# Fitting a helical minibinder to a ferredoxin-type protein

The surface to be covered belongs to a ferredoxin-type protein from Stappiaceae, and the sequence used may represent just one of its domains. Loops form much of this surface, with some residues contributed by helices and a strand. An 84-residue minibinder lies against it using two helices.

Target sequence: MSVERNFPAAHVQLRDVSSSPEDRLIRPPWTSETSIQNHCTGCDACVHACPQLILRPDKDNKPFVDFDAGECTFCEKCALACEEPVFDLAKTAPWKHKSVVASSCLQNNGVSCQLCSDVCPVSAFRIETAGARKGHVVVDTELCTGCGSCVSTCPLGAVSLRELPAADPVAA

Starting binder sequence: QEERERRKRRALRRIASALEVILYNPAMGLGMTDEVLREVMELVHDSMDDLARELMLETLTELRDSIDPAYGKMEKYFEELMNQ

Co-folded model of the target and the binder:
Amino acid sequence: MSVERNFPAAHVQLRDVSSSPEDRLIRPPWTSETSIQNHCTGCDACVHACPQLILRPDKDNKPFVDFDAGECTFCEKCALACEEPVFDLAKTAPWKHKSVVASSCLQNNGVSCQLCSDVCPVSAFRIETAGARKGHVVVDTELCTGCGSCVSTCPLGAVSLRELPAADPVAA
Amino acid sequence: QEERERRKRRALRRIASALEVILYNPAMGLGMTDEVLREVMELVHDSMDDLARELMLETLTELRDSIDPAYGKMEKYFEELMNQ
Repeated sequence: MSVERNFPAAHVQLRDVSSSPEDRLIRPPWTSETSIQNHCTGCDACVHACPQLILRPDKDNKPFVDFDAGECTFCEKCALACEEPVFDLAKTAPWKHKSVVASSCLQNNGVSCQLCSDVCPVSAFRIETAGARKGHVVVDTELCTGCGSCVSTCPLGAVSLRELPAADPVAA
Repeated sequence: QEERERRKRRALRRIASALEVILYNPAMGLGMTDEVLREVMELVHDSMDDLARELMLETLTELRDSIDPAYGKMEKYFEELMNQ
């Protein structure tokens, strides 16, 4: 005769981390989510090669960019260190992402702040007052490289990097 | 441990940047009103995670009796937000 005591299985309370695409990690320059998922072996060669120390492994050992740690200088050392077809330096742009300024920006709320403009190496930020809302921060997306220098400097975390919509195909 | 220290350093950098912008803002010479400062504290509070909020309150509590009276007001408004 054996008596087996039933323990309820410890369940992991999974919060739905499935969110909008804006919440996904930003992958290194000249990569795509597809190339990362299909070809990255998790070897960390790119993480160690980055002189800005902005690349970190995620939970699956795939690289992402921690823009709170610094900026990308487009030096290509991550791509040159990778031995798999993860990076494609023939891409026309390293990223499709551009800086976006949220409504929480101090300047957009009437408090003078120029930190993002001061750090931008291509001067993509301006404060627009004529023909627009007074004191509104505007990003010139043609100038913006997506380097992330503006992200870490913002005291409110109001600057993020988002992929701009592709040109809309004509819907059938 | 290493992730917690990284988060703490990040939070302290943002706190320092926020205080610099607030205290050295040219509009301070034009009389930043208590209403504007309260709005700024709300924006700062809402932008922070729990670790950053605790560190901000600690920082403001340590500075509240300094020569600049803005610290006392910032501490008061931020503490009110923490207690919501």

All structures and binding effects described here are model predictions, and experiments might show something different.

In the starting complex, binder helix 1 runs from the target's charged R56 and D68, past P155, to a patch formed by L106, C113 and L115, with S112 nearby. Binder helix 2 rests against the target's N109, V111 and L156. Each step makes one or more substitutions in the running best, initially the starting design, and is compared with it. Substitutions always refer to binder residues.

## Helix 1, the target's P155 and the charged edge

Step 1 makes S17→E, and the result is a much poorer predicted binder. The original serine, in helix 1, packs against the target's P155. With glutamate, the binder cannot be placed reliably on the target, so there are no new contacts to inspect. One possible reason is that a carboxylate is costly to strip of water beside a proline ring, which offers it no hydrogen bond or countercharge.

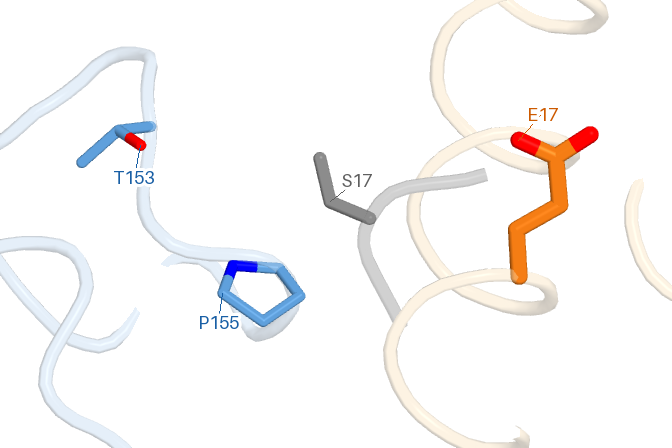
S17→E is overlaid on the earlier pose near target T153 and P155, with the old side chain in gray, the new one in orange and target residues in blue. Only one of the repeated predictions is pictured each time, with dashes for its possible hydrogen bonds; only those that persist from model to model count as bonds in the text.

In step 2, R6→E is predicted to be neutral. R6, early in helix 1, lies against the target's R56, putting like charges close together. Glutamate might be expected to turn this repulsion into attraction, but it forms no lasting target contact. The binder also shifts, losing the salt bridge from its R10 to target D68 and the hydrogen bond from its R13 to the D68 backbone. Any relief of repulsion may be offset by these losses. The starting design remains the running best.

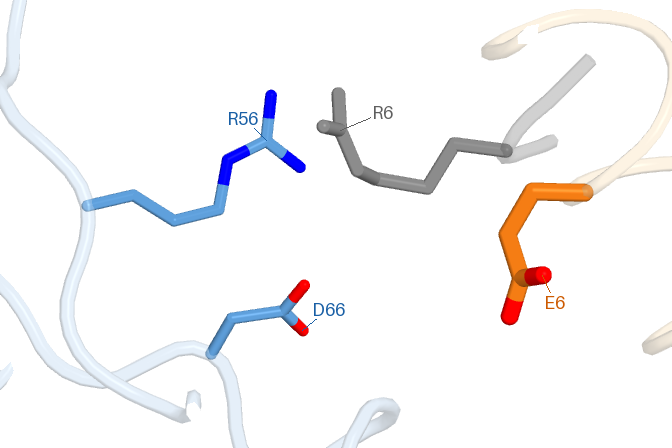
R6→E is shown with target R56 and D66.

Step 3 combines R14→S, V36→T and S47→Q, which together are predicted to be strongly deleterious. Beforehand, R14 in helix 1 grazes the target's C154, P155 and G157. In helix 2, V36 lightly touches target V111, and S47 packs against target L156. The substitutions remove a positive charge, put a hydroxyl beside a nonpolar neighbour and lengthen a small side chain. No dependable complex emerges, and the loss cannot be assigned to any one of them.

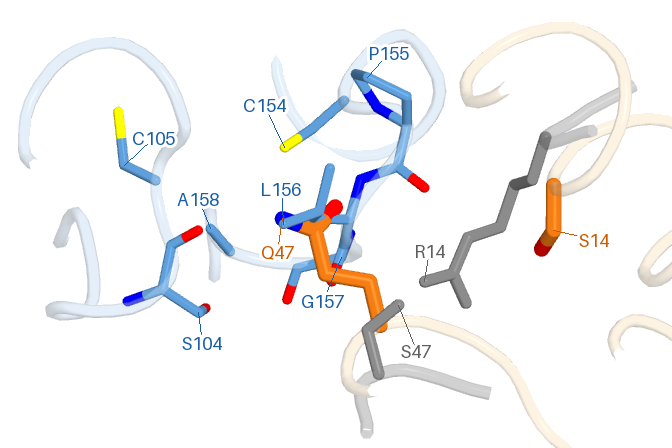
R14→S and S47→Q are overlaid on the earlier pose near target S104 and the C154–A158 segment.

R10→E, R13→Y and R14→P, made together in step 4, give a far poorer predicted binder. All lie in helix 1, where R10 forms a salt bridge with target D68, R13 hydrogen-bonds to that residue's backbone, and R14 skims the loop around target P155. The variant has no trustworthy pose. Glutamate could repel D68, tyrosine lacks arginine's charged hydrogen-bonding group, and proline tends to break a helix. Any of these could contribute.

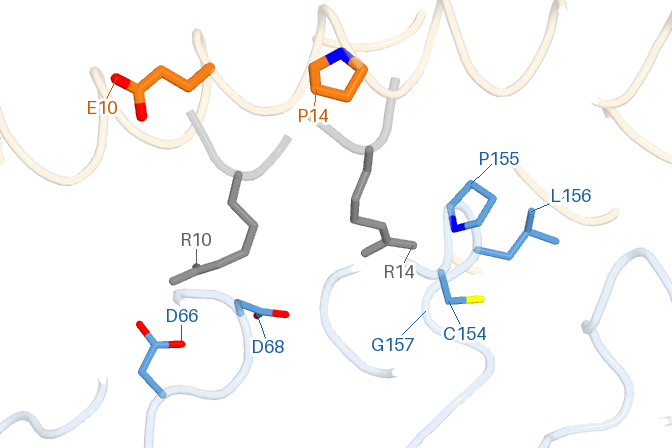
R14→P and R10→E are overlaid on the earlier pose near target D66, D68 and the C154–G157 loop.

## The L115 patch and the basic face of helix 1

Step 5 tries V21→L, which is predicted to be deleterious. V21 of helix 1 sits against the target's L106, C113 and L115. Leucine keeps contact with L106 and C113 but loses L115, and the binder moves so that its M28 meets target V111. Both side chains are hydrophobic, so shape is the likely difference: valine branches at the β-carbon, close to the backbone, whereas leucine carries its bulk farther out.

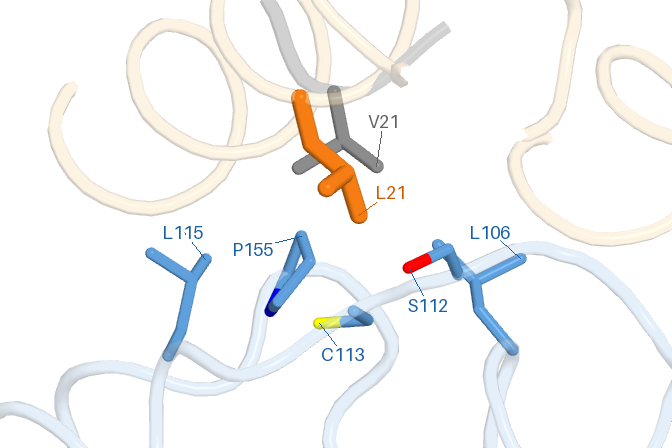
V21→L is shown among target L106, S112, C113, L115 and P155.

With R7→K in step 6, predicted binding is essentially unchanged. Neither residue at this helix 1 position holds a steady contact with the target. The pose shifts somewhat, but little effect is to be expected from exchanging one positive side chain for another outside the contact surface. R7 stays.

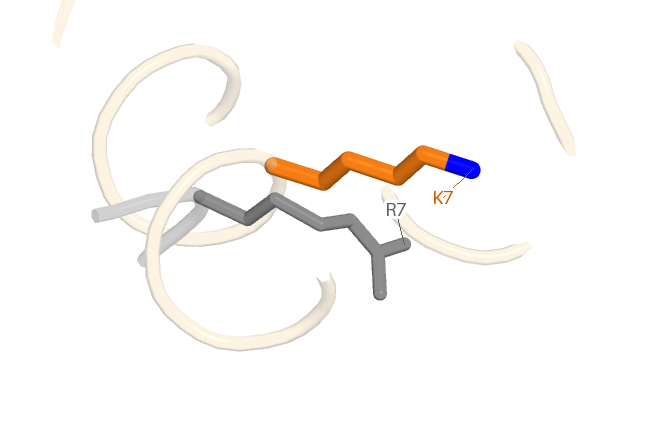
R7→K is shown, with no target residue near enough to be drawn.

Step 7 makes R10→K, and the substitution is predicted to be neutral. Like arginine, lysine packs against target D68 and forms a salt bridge with it. This suggests that the position is served by a positive charge on a long, flexible side chain, without needing arginine specifically. The running best keeps R10.

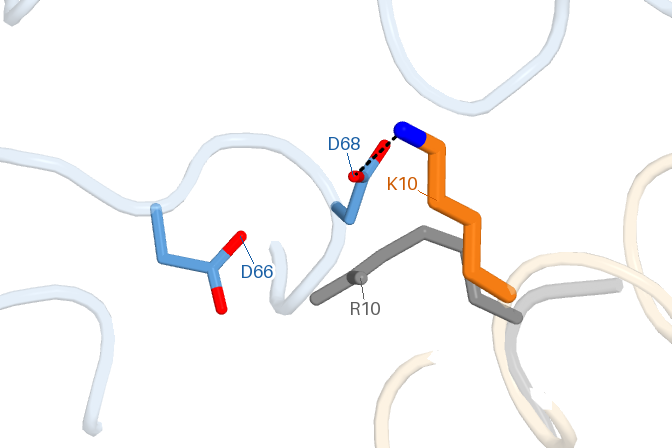
R10→K is shown beside target D66 and D68.

The combination in step 8, R6→H, V21→H and V40→E, is predicted to be highly deleterious. The original R6 lies against target R56, V21 occupies the L106, C113 and L115 patch, and V40 in helix 2 packs on target V111. No reliable pose is found after the changes. Since position 6 tolerates glutamate in step 2, suspicion falls on replacing the valines with polar or charged groups at nonpolar contacts, although this step does not separate the effects.

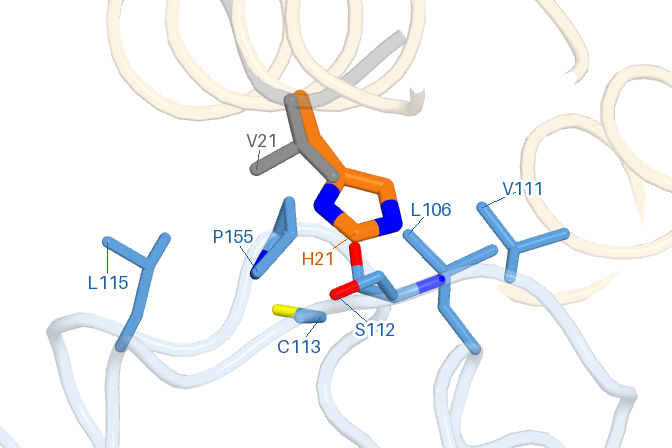
V21→H is overlaid on the earlier pose near target L106, V111, C113 and L115.

Step 9 makes R14→Y alone and yields a much poorer predicted binder, with no convincing placement on the target. R14 only brushes the target's C154, P155 and G157, so its contacts do not explain so large a loss. A rigid ring may fit badly against this loop, or the positive charge may matter. The result also makes the loss of R14 a plausible contributor in steps 3 and 4.

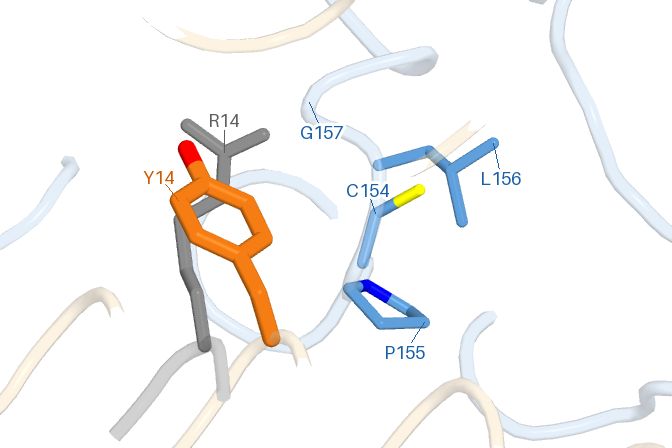
R14→Y is overlaid on the earlier pose beside target C154, P155, L156 and G157.

## The target's T153–G157 loop and the turn between the binder helices

Step 10 introduces S17→R, L30→F and S47→N, producing a better predicted binder. Where S17 packed on target P155, R17 reaches T153, lying against it and hydrogen-bonding to its backbone. Position 30, in the binder's connecting loop, has no stable target contact before or after. N47 in helix 2 only grazes target S104 and L156, whereas serine packed on L156. As the pose adjusts, binder L43 gains contact with L156.

Arginine can donate hydrogen bonds to a backbone carbonyl and a charged glutamate cannot, which would fit the contrast with step 1. Still, the credit belongs to the set, and all three substitutions enter the running best.

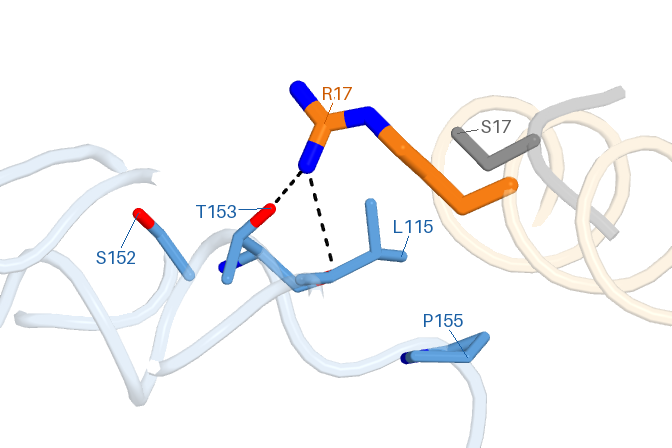
S17→R is shown with target L115, S152, T153 and P155.

In step 11, A27→V, L43→R and N47→F are together predicted to be strongly deleterious. A27, at the end of helix 1, lightly touches target S112, and valine loses that contact. In helix 2, L43 packs on target S104, N109 and L156, but arginine retains only N109. F47 packs against target S104, L156 and G157, more fully than asparagine did. The binder shifts, bringing its R10 near the like charge of target R56. Lost nonpolar packing at position 43 and this repulsion are possible causes, and the extra contact from F47 does not rescue the combination.

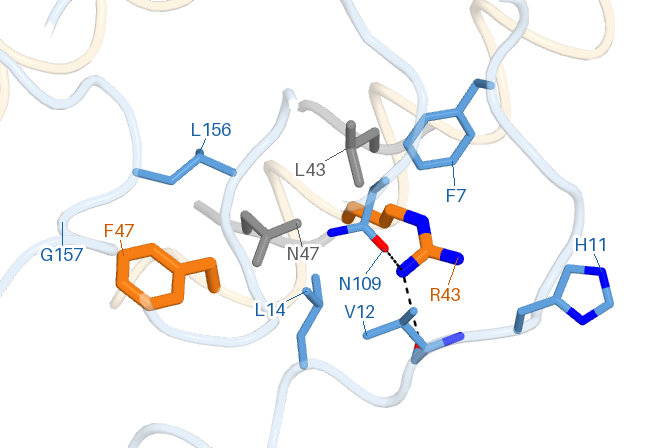
L43→R and N47→F are shown with target residues including F7, H11, N109, L156 and G157.

P26→I, in step 12, gives a far better predicted binder. Position 26 lies near the end of helix 1, and neither proline nor isoleucine makes a steady target contact. The gains appear elsewhere: binder R13 hydrogen-bonds to the backbone of target S152, F30 packs on target S112, and N47 settles against target L156. Proline restricts the backbone and lacks an amide hydrogen, so replacing it may let the helix end and adjoining loop sit more favorably. I26 is carried into the running best.

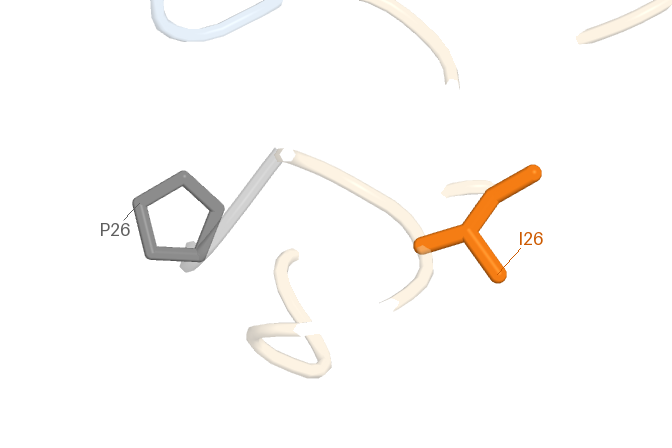
P26→I is shown with the old binder overlaid on the new pose and no target residue close enough to be drawn.

## The patch beside S112 and the flanks of the interface

Step 13 tests V21→I, with no appreciable change in predicted binding. Isoleucine preserves valine's packing on target L106, C113 and L115. It is the same size as the leucine of step 5 but shares valine's β-branch. This supports a preference for that shape, although the two substitutions are made in different backgrounds. V21 is retained.

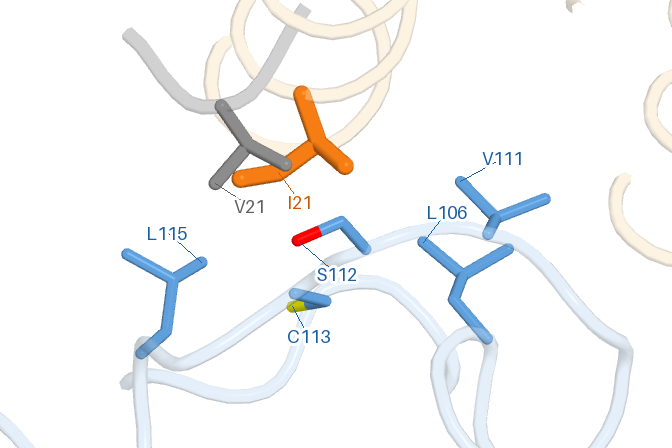
V21→I is shown among target L106, V111, S112, C113 and L115.

A much poorer predicted binder results from step 14, which combines V21→E, N25→G and V40→I. E21 still meets target C113 and L115 but loses L106, and it brings a charge into a largely nonpolar patch. N25 in helix 1 packs on target S112 and hydrogen-bonds to its backbone, and glycine does neither. I40 packs on target V111, which valine only grazes in the running best. Binder R13 also loses its hydrogen bond to target S152. The changes at positions 21 and 25 look the likelier causes, but neither is isolated.

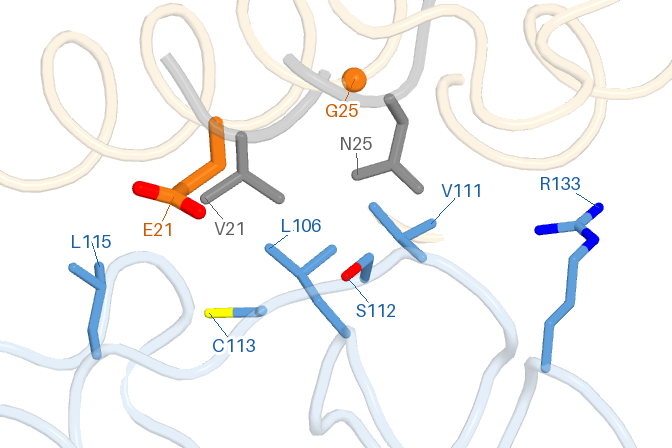
V21→E and N25→G are shown with target L106, V111, S112, C113, L115 and R133.

Step 15 makes R13→L, G31→Y and N47→H, a combination predicted to be deleterious. R13 forms a salt bridge with target D68, packs on S152 and hydrogen-bonds to the backbone of both. Leucine, shorter and nonpolar, keeps none of these contacts. In the shifted pose, Y31 in the binder loop just reaches target R133, where glycine made no steady contact, and H47 packs on target S104 as well as L156. These additions may be too little to replace R13's polar interactions, though the individual effects are unknown.

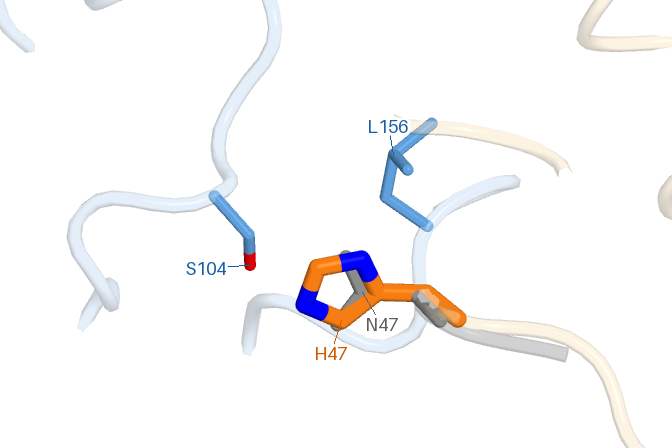
N47→H is shown beside target S104 and L156.

## What the target asks of a binder

The best design overall is that of step 12, carrying S17→R, P26→I, L30→F and S47→N. It is a far better predicted binder than the starting design, and its interface is modelled with confidence.

Final binder sequence: QEERERRKRRALRRIARALEVILYNIAMGFGMTDEVLREVMELVHDNMDDLARELMLETLTELRDSIDPAYGKMEKYFEELMNQ

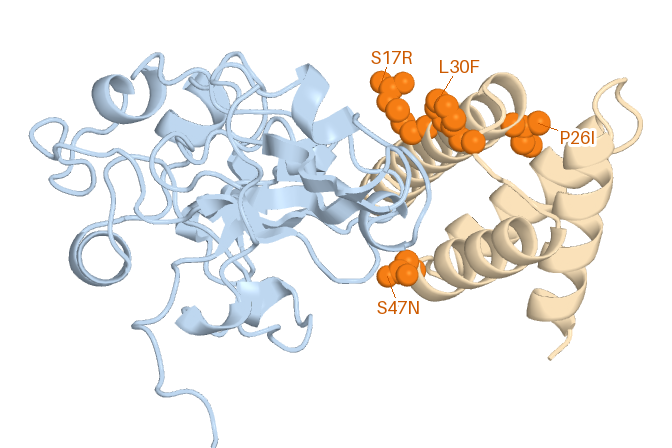
The final complex is shown with the target in pale blue, the binder in pale orange and the side chains that differ from the start as orange spheres.

The predictions favor long, positive side chains along helix 1. In the final model, binder R10, R13 and R14 all form salt bridges with target D68, and R13 also reaches the S152 backbone. Lysine serves equally well at position 10. Binder R17 now packs on target L115 and P155, rather than on T153 as in step 10. Farther out, binder E3 pairs with target R56, while positions 6 and 7 tolerate the single substitutions tried.

At the target's L106, C113 and L115, the predictions favor a β-branched hydrophobic residue, valine or isoleucine, at binder position 21. Beside it, binder N25 supplies a hydrogen bond to the S112 backbone, and the loop residues F30 and M32 cover target S112 and V111. Isoleucine is strongly preferred to proline at position 26, apparently through its effect on the binder's shape. Helix 2 completes the interface, with L43 on target S104 and N109, and V44 and N47 on target L156.

The single substitutions to avoid, according to the predictions, are glutamate at position 17, tyrosine at 14 and leucine at 21. Evidence from combinations also cautions, less firmly, against polar groups at 21, a charge at 40 or 43, and removing the side chains of R13 or N25.